User: The target is the bacterial RNA-binding protein KhpA: MVELVEYIAKNLVENPQKVEITSVKEKDELRITLRVEQNDMGKVIGKQGKIAKAIRSILKAVSLKENIKVNLEIEEIK

The starting antibody Fv, numbered sequentially along each chain, is: VH: QVQLQQSGAELMKPGASVKISCKATGYNFPISYLAWVKQRPGHGLEWIGEILPLVSQANYNEKFKGKATFTADTSSNTAYMQLSSLTSEDSAVYYCARKSLSSIAYDYWGQGTTLTVSS VL: DIQMTQTTSSLSASLGDRVTISCRASQDIDDDLNWYQQKPDGTVKLLIYYADELESGVPSRFSGSGSGTDYSLTISNLEQEDIATYFCQQGESETITFGGGTKLEIK

The predicted pose of the binder on its target:
Amino acid sequence: MVELVEYIAKNLVENPQKVEITSVKEKDELRITLRVEQNDMGKVIGKQGKIAKAIRSILKAVSLKENIKVNLEIEEIK
Amino acid sequence: QVQLQQSGAELMKPGASVKISCKATGYNFPISYLAWVKQRPGHGLEWIGEILPLVSQANYNEKFKGKATFTADTSSNTAYMQLSSLTSEDSAVYYCARKSLSSIAYDYWGQGTTLTVSS
Amino acid sequence: DIQMTQTTSSLSASLGDRVTISCRASQDIDDDLNWYQQKPDGTVKLLIYYADELESGVPSRFSGSGSGTDYSLTISNLEQEDIATYFCQQGESETITFGGGTKLEIK
């Protein structure tokens, strides 16, 4: 799951070396935080959030098959 | 180079089943949705549905539920569509198409597979 | 389902012309509108995504516009290679739908 988010993000951004991913597993939920530099925020969110929605759709398809709840947060590196 | 190579033309009898393949090269096949599209003269393009190969999760157009079944083999990077209980209405050209991760549009299409169903 | 209507099924124009192909959705699709070119040999290419974004490698004489329910593809300085059928496609709903196509011929 984390590797999937990393792969997708690095294919979308201009600076893949600045892609950071952290995750926390609590009970039956995996919480993933994707961090990218400010200039790349638009590339992972997209116009009207459509790219972020597409990423979450992929994660939802995987989460249903693997029977694990996944939450994705997208943040800027500070 | 992204490429989608489809299997060859099929001539079938009514009532039979057929399986059309789409072999992908040049991209990460498991993590990209792959769609199937039907084209008949006078009916334009009809979206049949799509599959996420990584987990074989498919979304079907309601019109094609019970007609079309999608599978994918990530070891061979090949997607399949099976059409069952063929009728003359199934005669068409069928395309596979990859959904782009960056544009969320179908940026690469296979060459098409012609299916003819005749008695 | 969201119906996509291309009222003009066939269009004839001269080399060098500017042509506009229209596409109307039965409801607001929030700019989630793509344009495709299908050559006579059946080859399909993405031209425009998100209503107005030009796909990489597509000539700049192609442009997209519109919002809400009404969208357009414009081809300026028409060339012989632009003989094709053009389809719009919405991605807003779970079920993807295409317009009926507009066949472009050059006089």
């Amino acid at each position: 799951m984390v590797e999937l988010v990393e792969y997708i993000a690095k294919n979308l951004v201009e600076n893949p070396q600045k892609v950071e991913i952290t995750s926390v597993k609590e009970k039956d939920e995996l919480r993933i935080t994707l961090r990218v530099e400010q200039n790349d925020m638009g590339k992972v969110i997209g116009k009207q959030g459509k790219i972020a929605k597409a990423i979450r759709s992929i994660l939802k398809a995987v989460s249903l098959k693997e029977n694990i709840k996944v939450n994705l947060e997208i943040e800027e590196i500070k | 180079q992204v490429q989608l190579q489809q299997s060859g033309a099929e001539l079938m009898k009514p009532g039979a089943s057929v399986k059309i393949s789409c072999k992908a090269t040049g991209y990460n096949f498991p993590i990209s949705y792959l769609a199937w599209v039907k084209q008949r003269p006078g009916h334009g393009l009809e979206w049949i549905g799509e599959i996420l190969p990584l987990v074989s999760q498919a979304n079907y157009n309601e019109k094609f539920k019970g007609k079309a079944t999608f599978t994918a083999d990530t070891s061979s990077n090949t997607a399949y569509m099976q059409l069952s209980s063929l009728t003359s209405e199934d005669s068409a050209v069928y395309y596979c198409a990859r959904k782009s991760l960056s544009s969320i549009a179908y940026d690469y299409w296979g060459q098409g597979t012609t299916l003819t169903v005749s008695s | 389902d969201i119906q996509m209507t291309q009222t003009t099924s066939s269009l004839s124009a001269s080399l060098g012309d500017r042509v506009t192909i229209s596409c109307r959705a039965s409801q607001d699709i929030d700019d989630d509108l793509n344009w495709y070119q299908q050559k006579p040999d059946g080859t399909v290419k993405l031209l425009i995504y998100y209503a107005d974004e030009l796909e990489s490698g597509v000539p700049s004489r192609f442009s997209g516009s519109g919002s809400g329910t009404d969208y357009s593809l414009t081809i300026s300085n028409l060339e012989q290679e632009d003989i094709a059928t053009y389809f719009c496609q919405q991605g807003e709903s779970e079920t993807i739908t295409f317009g009926g196509g507009t066949k472009l011929e050059i006089k």

All structures and binding changes here are computed predictions rather than measurements.

The first round makes heavy S32L, at a CDR-H1 serine with no stable contact with KhpA. True or false: compared with the starting design, predicted binding changes very little.

Model: False; predicted binding improves, and this becomes the parent, the design that new mutations build on. Heavy L32 has no lasting contact either, but heavy L101 in CDR-H3 now rests against target I8, A54 and I58. The effect is probably indirect, perhaps through the positioning of that loop.

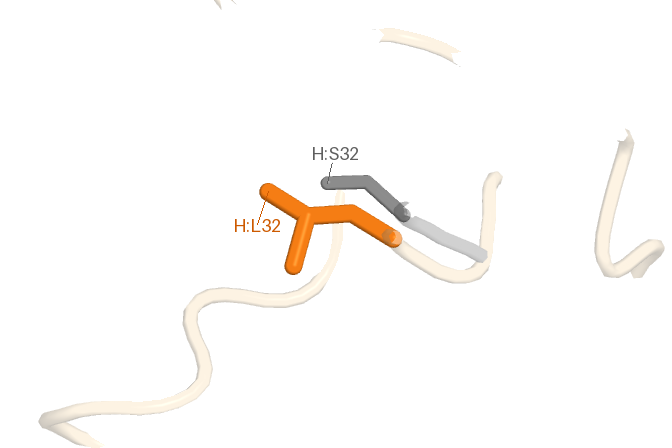
Heavy S32L, with the old side chain gray and the new one orange; target residues, blue in other close-ups, are too distant to draw. These views use one predicted model apiece and draw its polar contacts as dashes; the discussion ignores those that don't recur across predictions.

User: Light D32P replaces a CDR-L1 aspartate that lies against target K50 and forms a salt bridge with it. If adopted, would it be worth keeping for binding purposes?

Model: No, predicted binding declines, so the parent stays. Proline makes no consistent contact with the target. Losing the charge pair is the likely cost, though proline may also strain the loop.

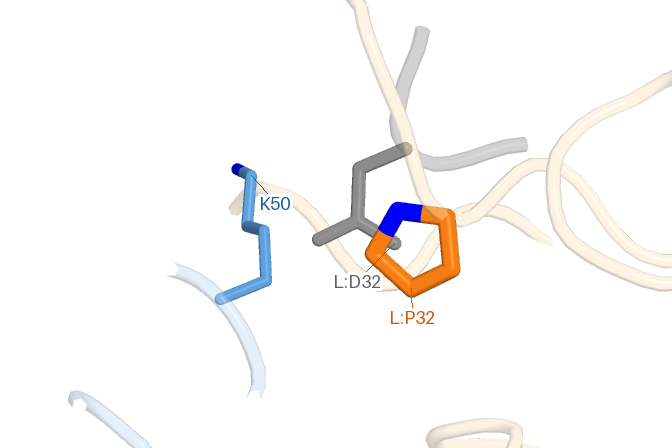
Light D32P beside target K50.

User: Heavy I104 in CDR-H3 touches target K50 and I51. Tell me if heavy I104P compromises binding.

Model: No, binding is predicted to stay about the same, and the mutation is not carried forward. Proline only grazes target K50, while light D30 gains a salt bridge to that lysine and light Y50 meets target Q48. These gains may offset the lost packing.

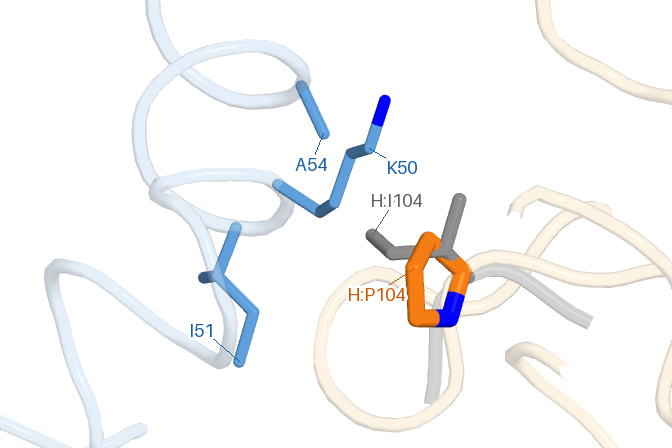
Heavy I104P with target K50, I51 and A54.

User: Light Y50 in CDR-L2 lies against target K47 and K50. What is your best estimate: does light Y50I strengthen, weaken or preserve binding?

Model: Strengthens, by this estimate, and it joins the parent. Isoleucine keeps both contacts and adds a backbone hydrogen bond with target K47. Light D30 takes over the salt bridge to target K50 from light D32 and adds a backbone hydrogen bond there, while light D31 hydrogen-bonds to target Q48. Removing the bulky ring may let the light chain settle against this polar stretch.

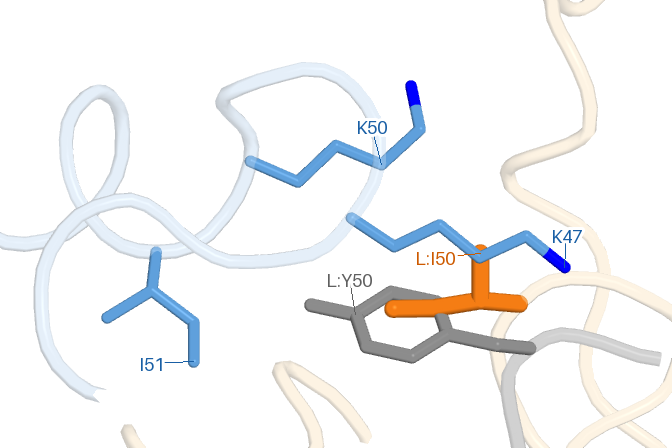
Light Y50I with target K47, K50 and I51.

User: Heavy V55 in CDR-H2 sits against V62 and K65 on a target helix. True or false: compared with the parent, heavy V55F changes binding very little.

Model: False; predicted binding deteriorates sharply, so valine stays. No reliable bound arrangement emerges, which leaves the new contacts unknown. The ring may be too large for the space beside the helix.

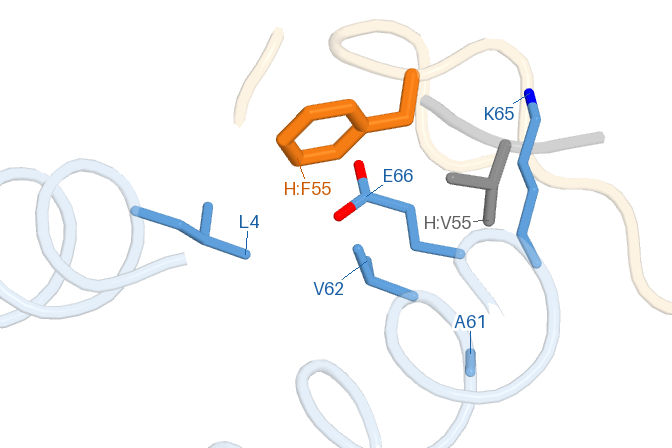
Heavy V55F with target L4, A61, V62, K65 and E66.

User: Heavy V55S puts a smaller, polar residue in place of that valine against target V62 and K65. Would it be worth keeping?

Model: No, modelled binding declines, and the parent is unchanged. Serine still reaches both residues, but it presumably offers less nonpolar surface to the target's valine and the hydrocarbon stem of its lysine.

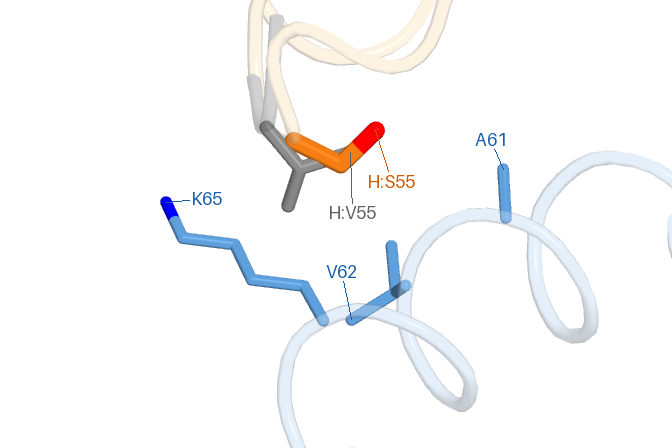
Heavy V55S with target A61, V62 and K65.

User: This round pairs heavy Y33Q in CDR-H1 with heavy S102R in CDR-H3. The tyrosine leans on target I58, and the serine just brushes target L12 and I51. Tell me if the pair compromises binding.

Model: Yes, predicted binding is compromised, and neither is kept. Glutamine makes only a glancing contact with target S57. Arginine lies against target L12 and hydrogen-bonds to the backbone of target N11 and L12. Uncovering target I58 may outweigh those new bonds, but the two mutations' effects cannot be separated.

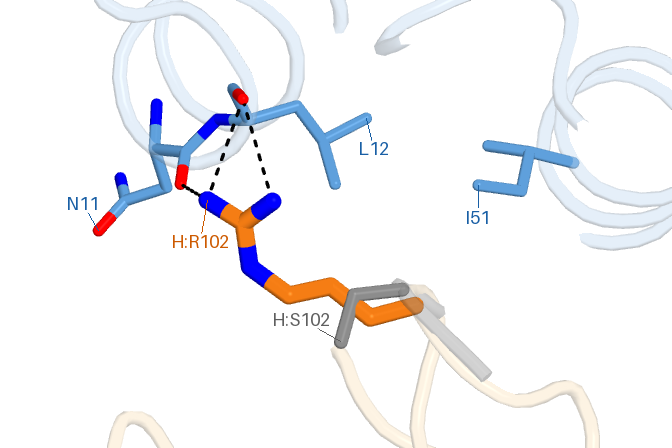
Heavy S102R with target N11, L12 and I51.

User: Heavy V55N swaps the valine touching target V62 and K65 for an amide. Would you estimate that it strengthens, weakens or preserves binding?

Model: Weakens, and greatly, by this estimate, so the parent stands. The complex is too uncertain to assign contacts. Asparagine is both longer than valine and polar, probably a poor match for a tight, nonpolar spot.

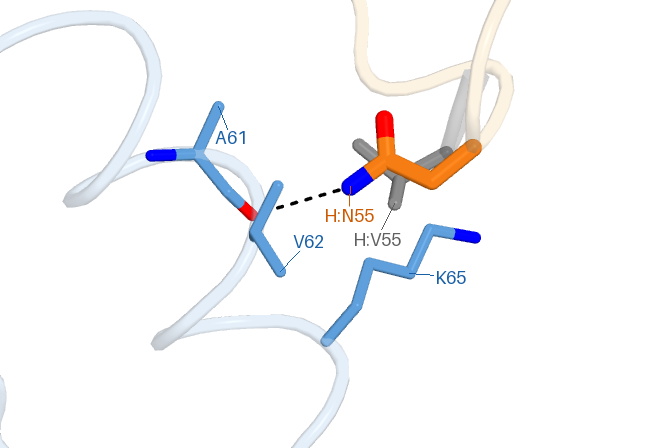
Heavy V55N with target A61, V62 and K65.

User: Light D30 in CDR-L1 has a salt bridge and a backbone hydrogen bond with target K50. True or false: light D30K changes the parent's binding very little.

Model: True, as predicted, and the parent keeps aspartate. Lysine retains the backbone bond but loses the salt bridge, and light I50 loses its backbone bond with target K47. The contacts do not fully explain this tolerance, though they suggest that this particular charge pair is dispensable.

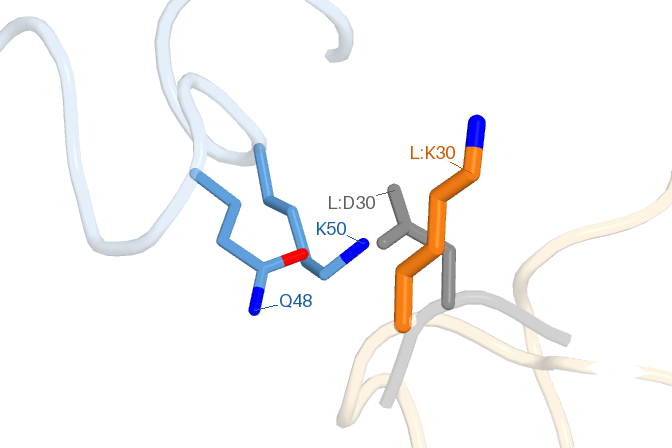
Light D30K with target Q48 and K50.

User: Heavy V55L and heavy I104E come together. The valine contacts target V62 and K65, and the isoleucine target K50 and I51. If adopted, would they be worth keeping?

Model: No, predicted binding declines steeply, and both are dropped. There is no dependable structure to read contacts from. Leucine may be too long for heavy position 55, as the other longer residues there suggest, but the glutamate could also be responsible.

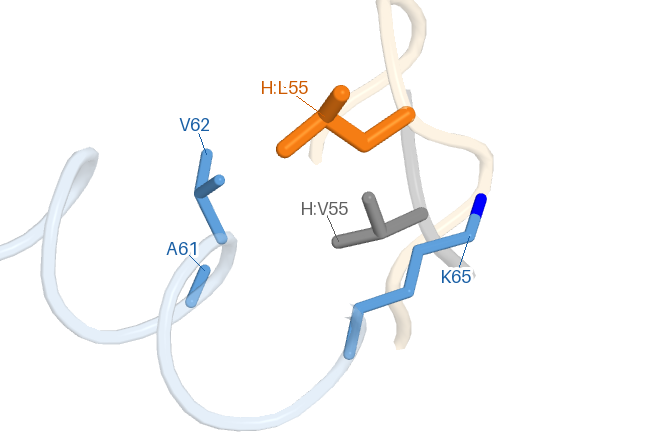
Heavy V55L with target A61, V62 and K65.

User: This round combines heavy Y33F and heavy L101V. The tyrosine touches target I58, and the leucine target A54 and I58. Tell me if they compromise binding.

Model: They don't; they strengthen predicted binding, and both enter the parent. Phenylalanine spreads across target S57, I58 and A61, while valine meets target L12. Heavy L52 also gains target A61. Meanwhile heavy L54 loses target L4, heavy I104 loses target I51, and light I50 loses its backbone bond with target K47. The trimmed side chains may seat the heavy chain better along the helix, though neither can be credited alone.

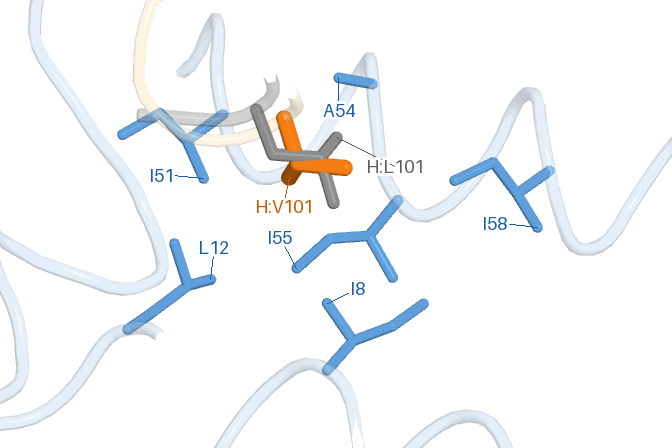
Heavy L101V with target I8, L12, I51, A54, I55 and I58.

User: Heavy V55K puts a positive charge where valine meets target V62 and K65. What is your best estimate: stronger, weaker or preserved binding?

Model: Far weaker, by this estimate, so valine remains. The binder cannot be placed with confidence. A long side chain probably crowds the site, and its charge may repel target K65.

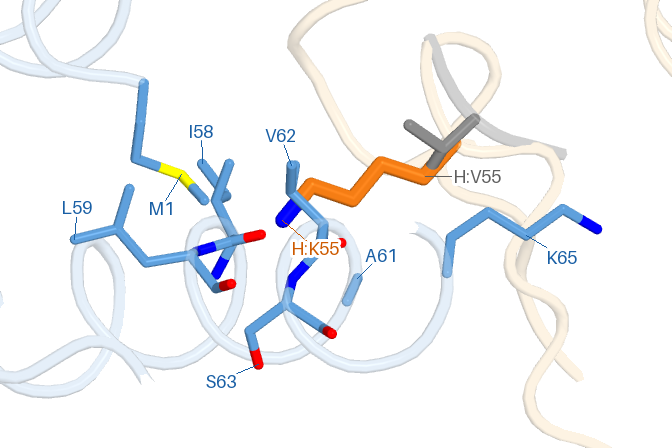
Heavy V55K laid onto the parent's pose, with target residues including I58, A61, V62 and K65.

User: Heavy I104P comes up again, in a parent whose isoleucine touches only target K50. True or false: it changes binding very little.

Model: False; predicted binding improves, and proline joins the parent. It rests on target K50, as light I50 now does too. Light I50 also regains its backbone bond with target K47, and light D32 forms a salt bridge with target K53. With the contact to target I51 already gone, replacing isoleucine may cost less than before, while a stiffer loop may help position the light chain.

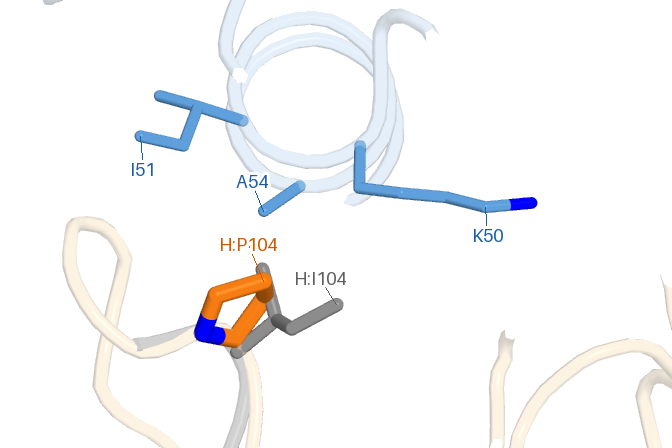
Heavy I104P alongside target K50, I51 and A54.

User: Heavy F33S removes the ring that covers target S57, I58 and A61. Would it be worth keeping?

Model: No, computed binding declines, and phenylalanine stays. Serine holds no lasting contact, probably because it is too short and polar to cover this largely nonpolar helix face.

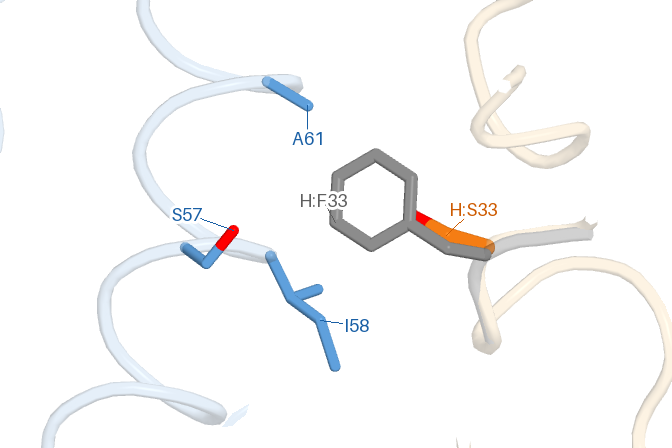
Heavy F33S with target S57, I58 and A61.

User: Light E53 in CDR-L2 lies against target K47. Tell me if light E53Q compromises binding.

Model: No, predicted binding is intact, though with no clear gain the parent stays as it is. Glutamine keeps the contact, and light D30 adds a hydrogen bond to target Q48. The glutamate makes no salt bridge in this parent, which may be why its charge matters little.

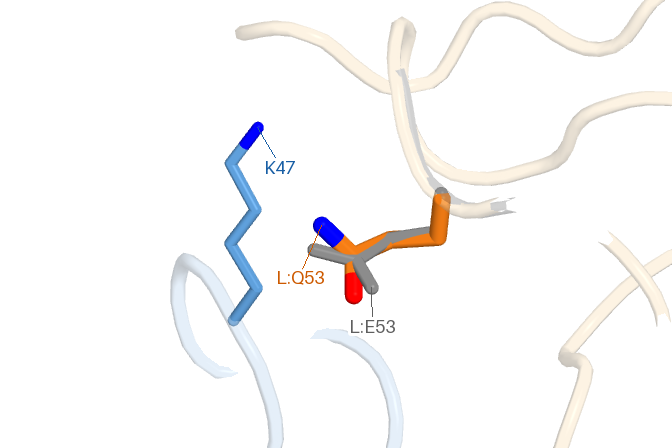
Light E53Q beside target K47.

User: Heavy F33L exchanges the ring on target S57, I58 and A61 for a branched side chain. By your estimate, does it strengthen, weaken or preserve binding?

Model: Preserves it, by this estimate, and the parent retains phenylalanine. Leucine covers target S57 and I58 but not A61, and light I50 loses its backbone bond with target K47. Set beside the serine result, this suggests that hydrophobic bulk matters more here than aromaticity.

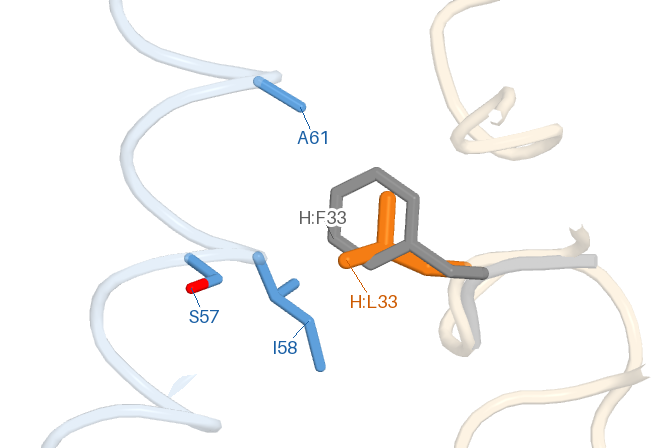
Heavy F33L with target S57, I58 and A61.

User: Which design comes out best overall?

Model: The one carrying heavy S32L, Y33F, L101V and I104P with light Y50I. It is predicted to bind far better than the start, and its interface is modelled with confidence. Its sequence is: VH: QVQLQQSGAELMKPGASVKISCKATGYNFPILFLAWVKQRPGHGLEWIGEILPLVSQANYNEKFKGKATFTADTSSNTAYMQLSSLTSEDSAVYYCARKSVSSPAYDYWGQGTTLTVSS VL: DIQMTQTTSSLSASLGDRVTISCRASQDIDDDLNWYQQKPDGTVKLLIYIADELESGVPSRFSGSGSGTDYSLTISNLEQEDIATYFCQQGESETITFGGGTKLEIK

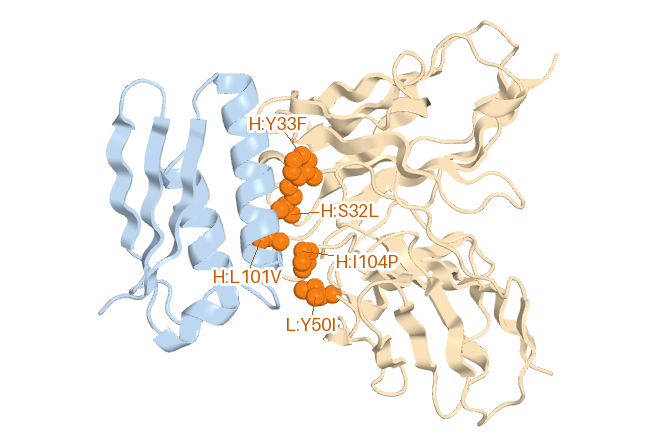
The whole final complex, with KhpA pale blue, the binder pale orange and the side chains that differ from the start as orange spheres.

User: What does this target want from a binder?

Model: The predictions favor a heavy chain that lays nonpolar side chains on KhpA's helices. Heavy position 33 does best with phenylalanine or leucine over target I58, and heavy position 55 with compact valine against target V62 and K65. Heavy I31, L52 and V101 extend that surface. Heavy L32 and P104 seem to help indirectly, the proline depending on the rest of the design.

On the light chain, they favor isoleucine over tyrosine at position 50, amid acidic residues facing the target's lysines. Light D52 pairs with target K47, light D30 and E92 with target K50, light D32 and E92 with target K53, and light E94 with target K60. Not every charge is needed, since light D30 and E53 each tolerate a replacement, and light D52, E92 and E94 are untested.

The predictions argue against proline at light position 32, a small polar residue at heavy position 33 and, above all, anything longer or more polar than valine at heavy position 55.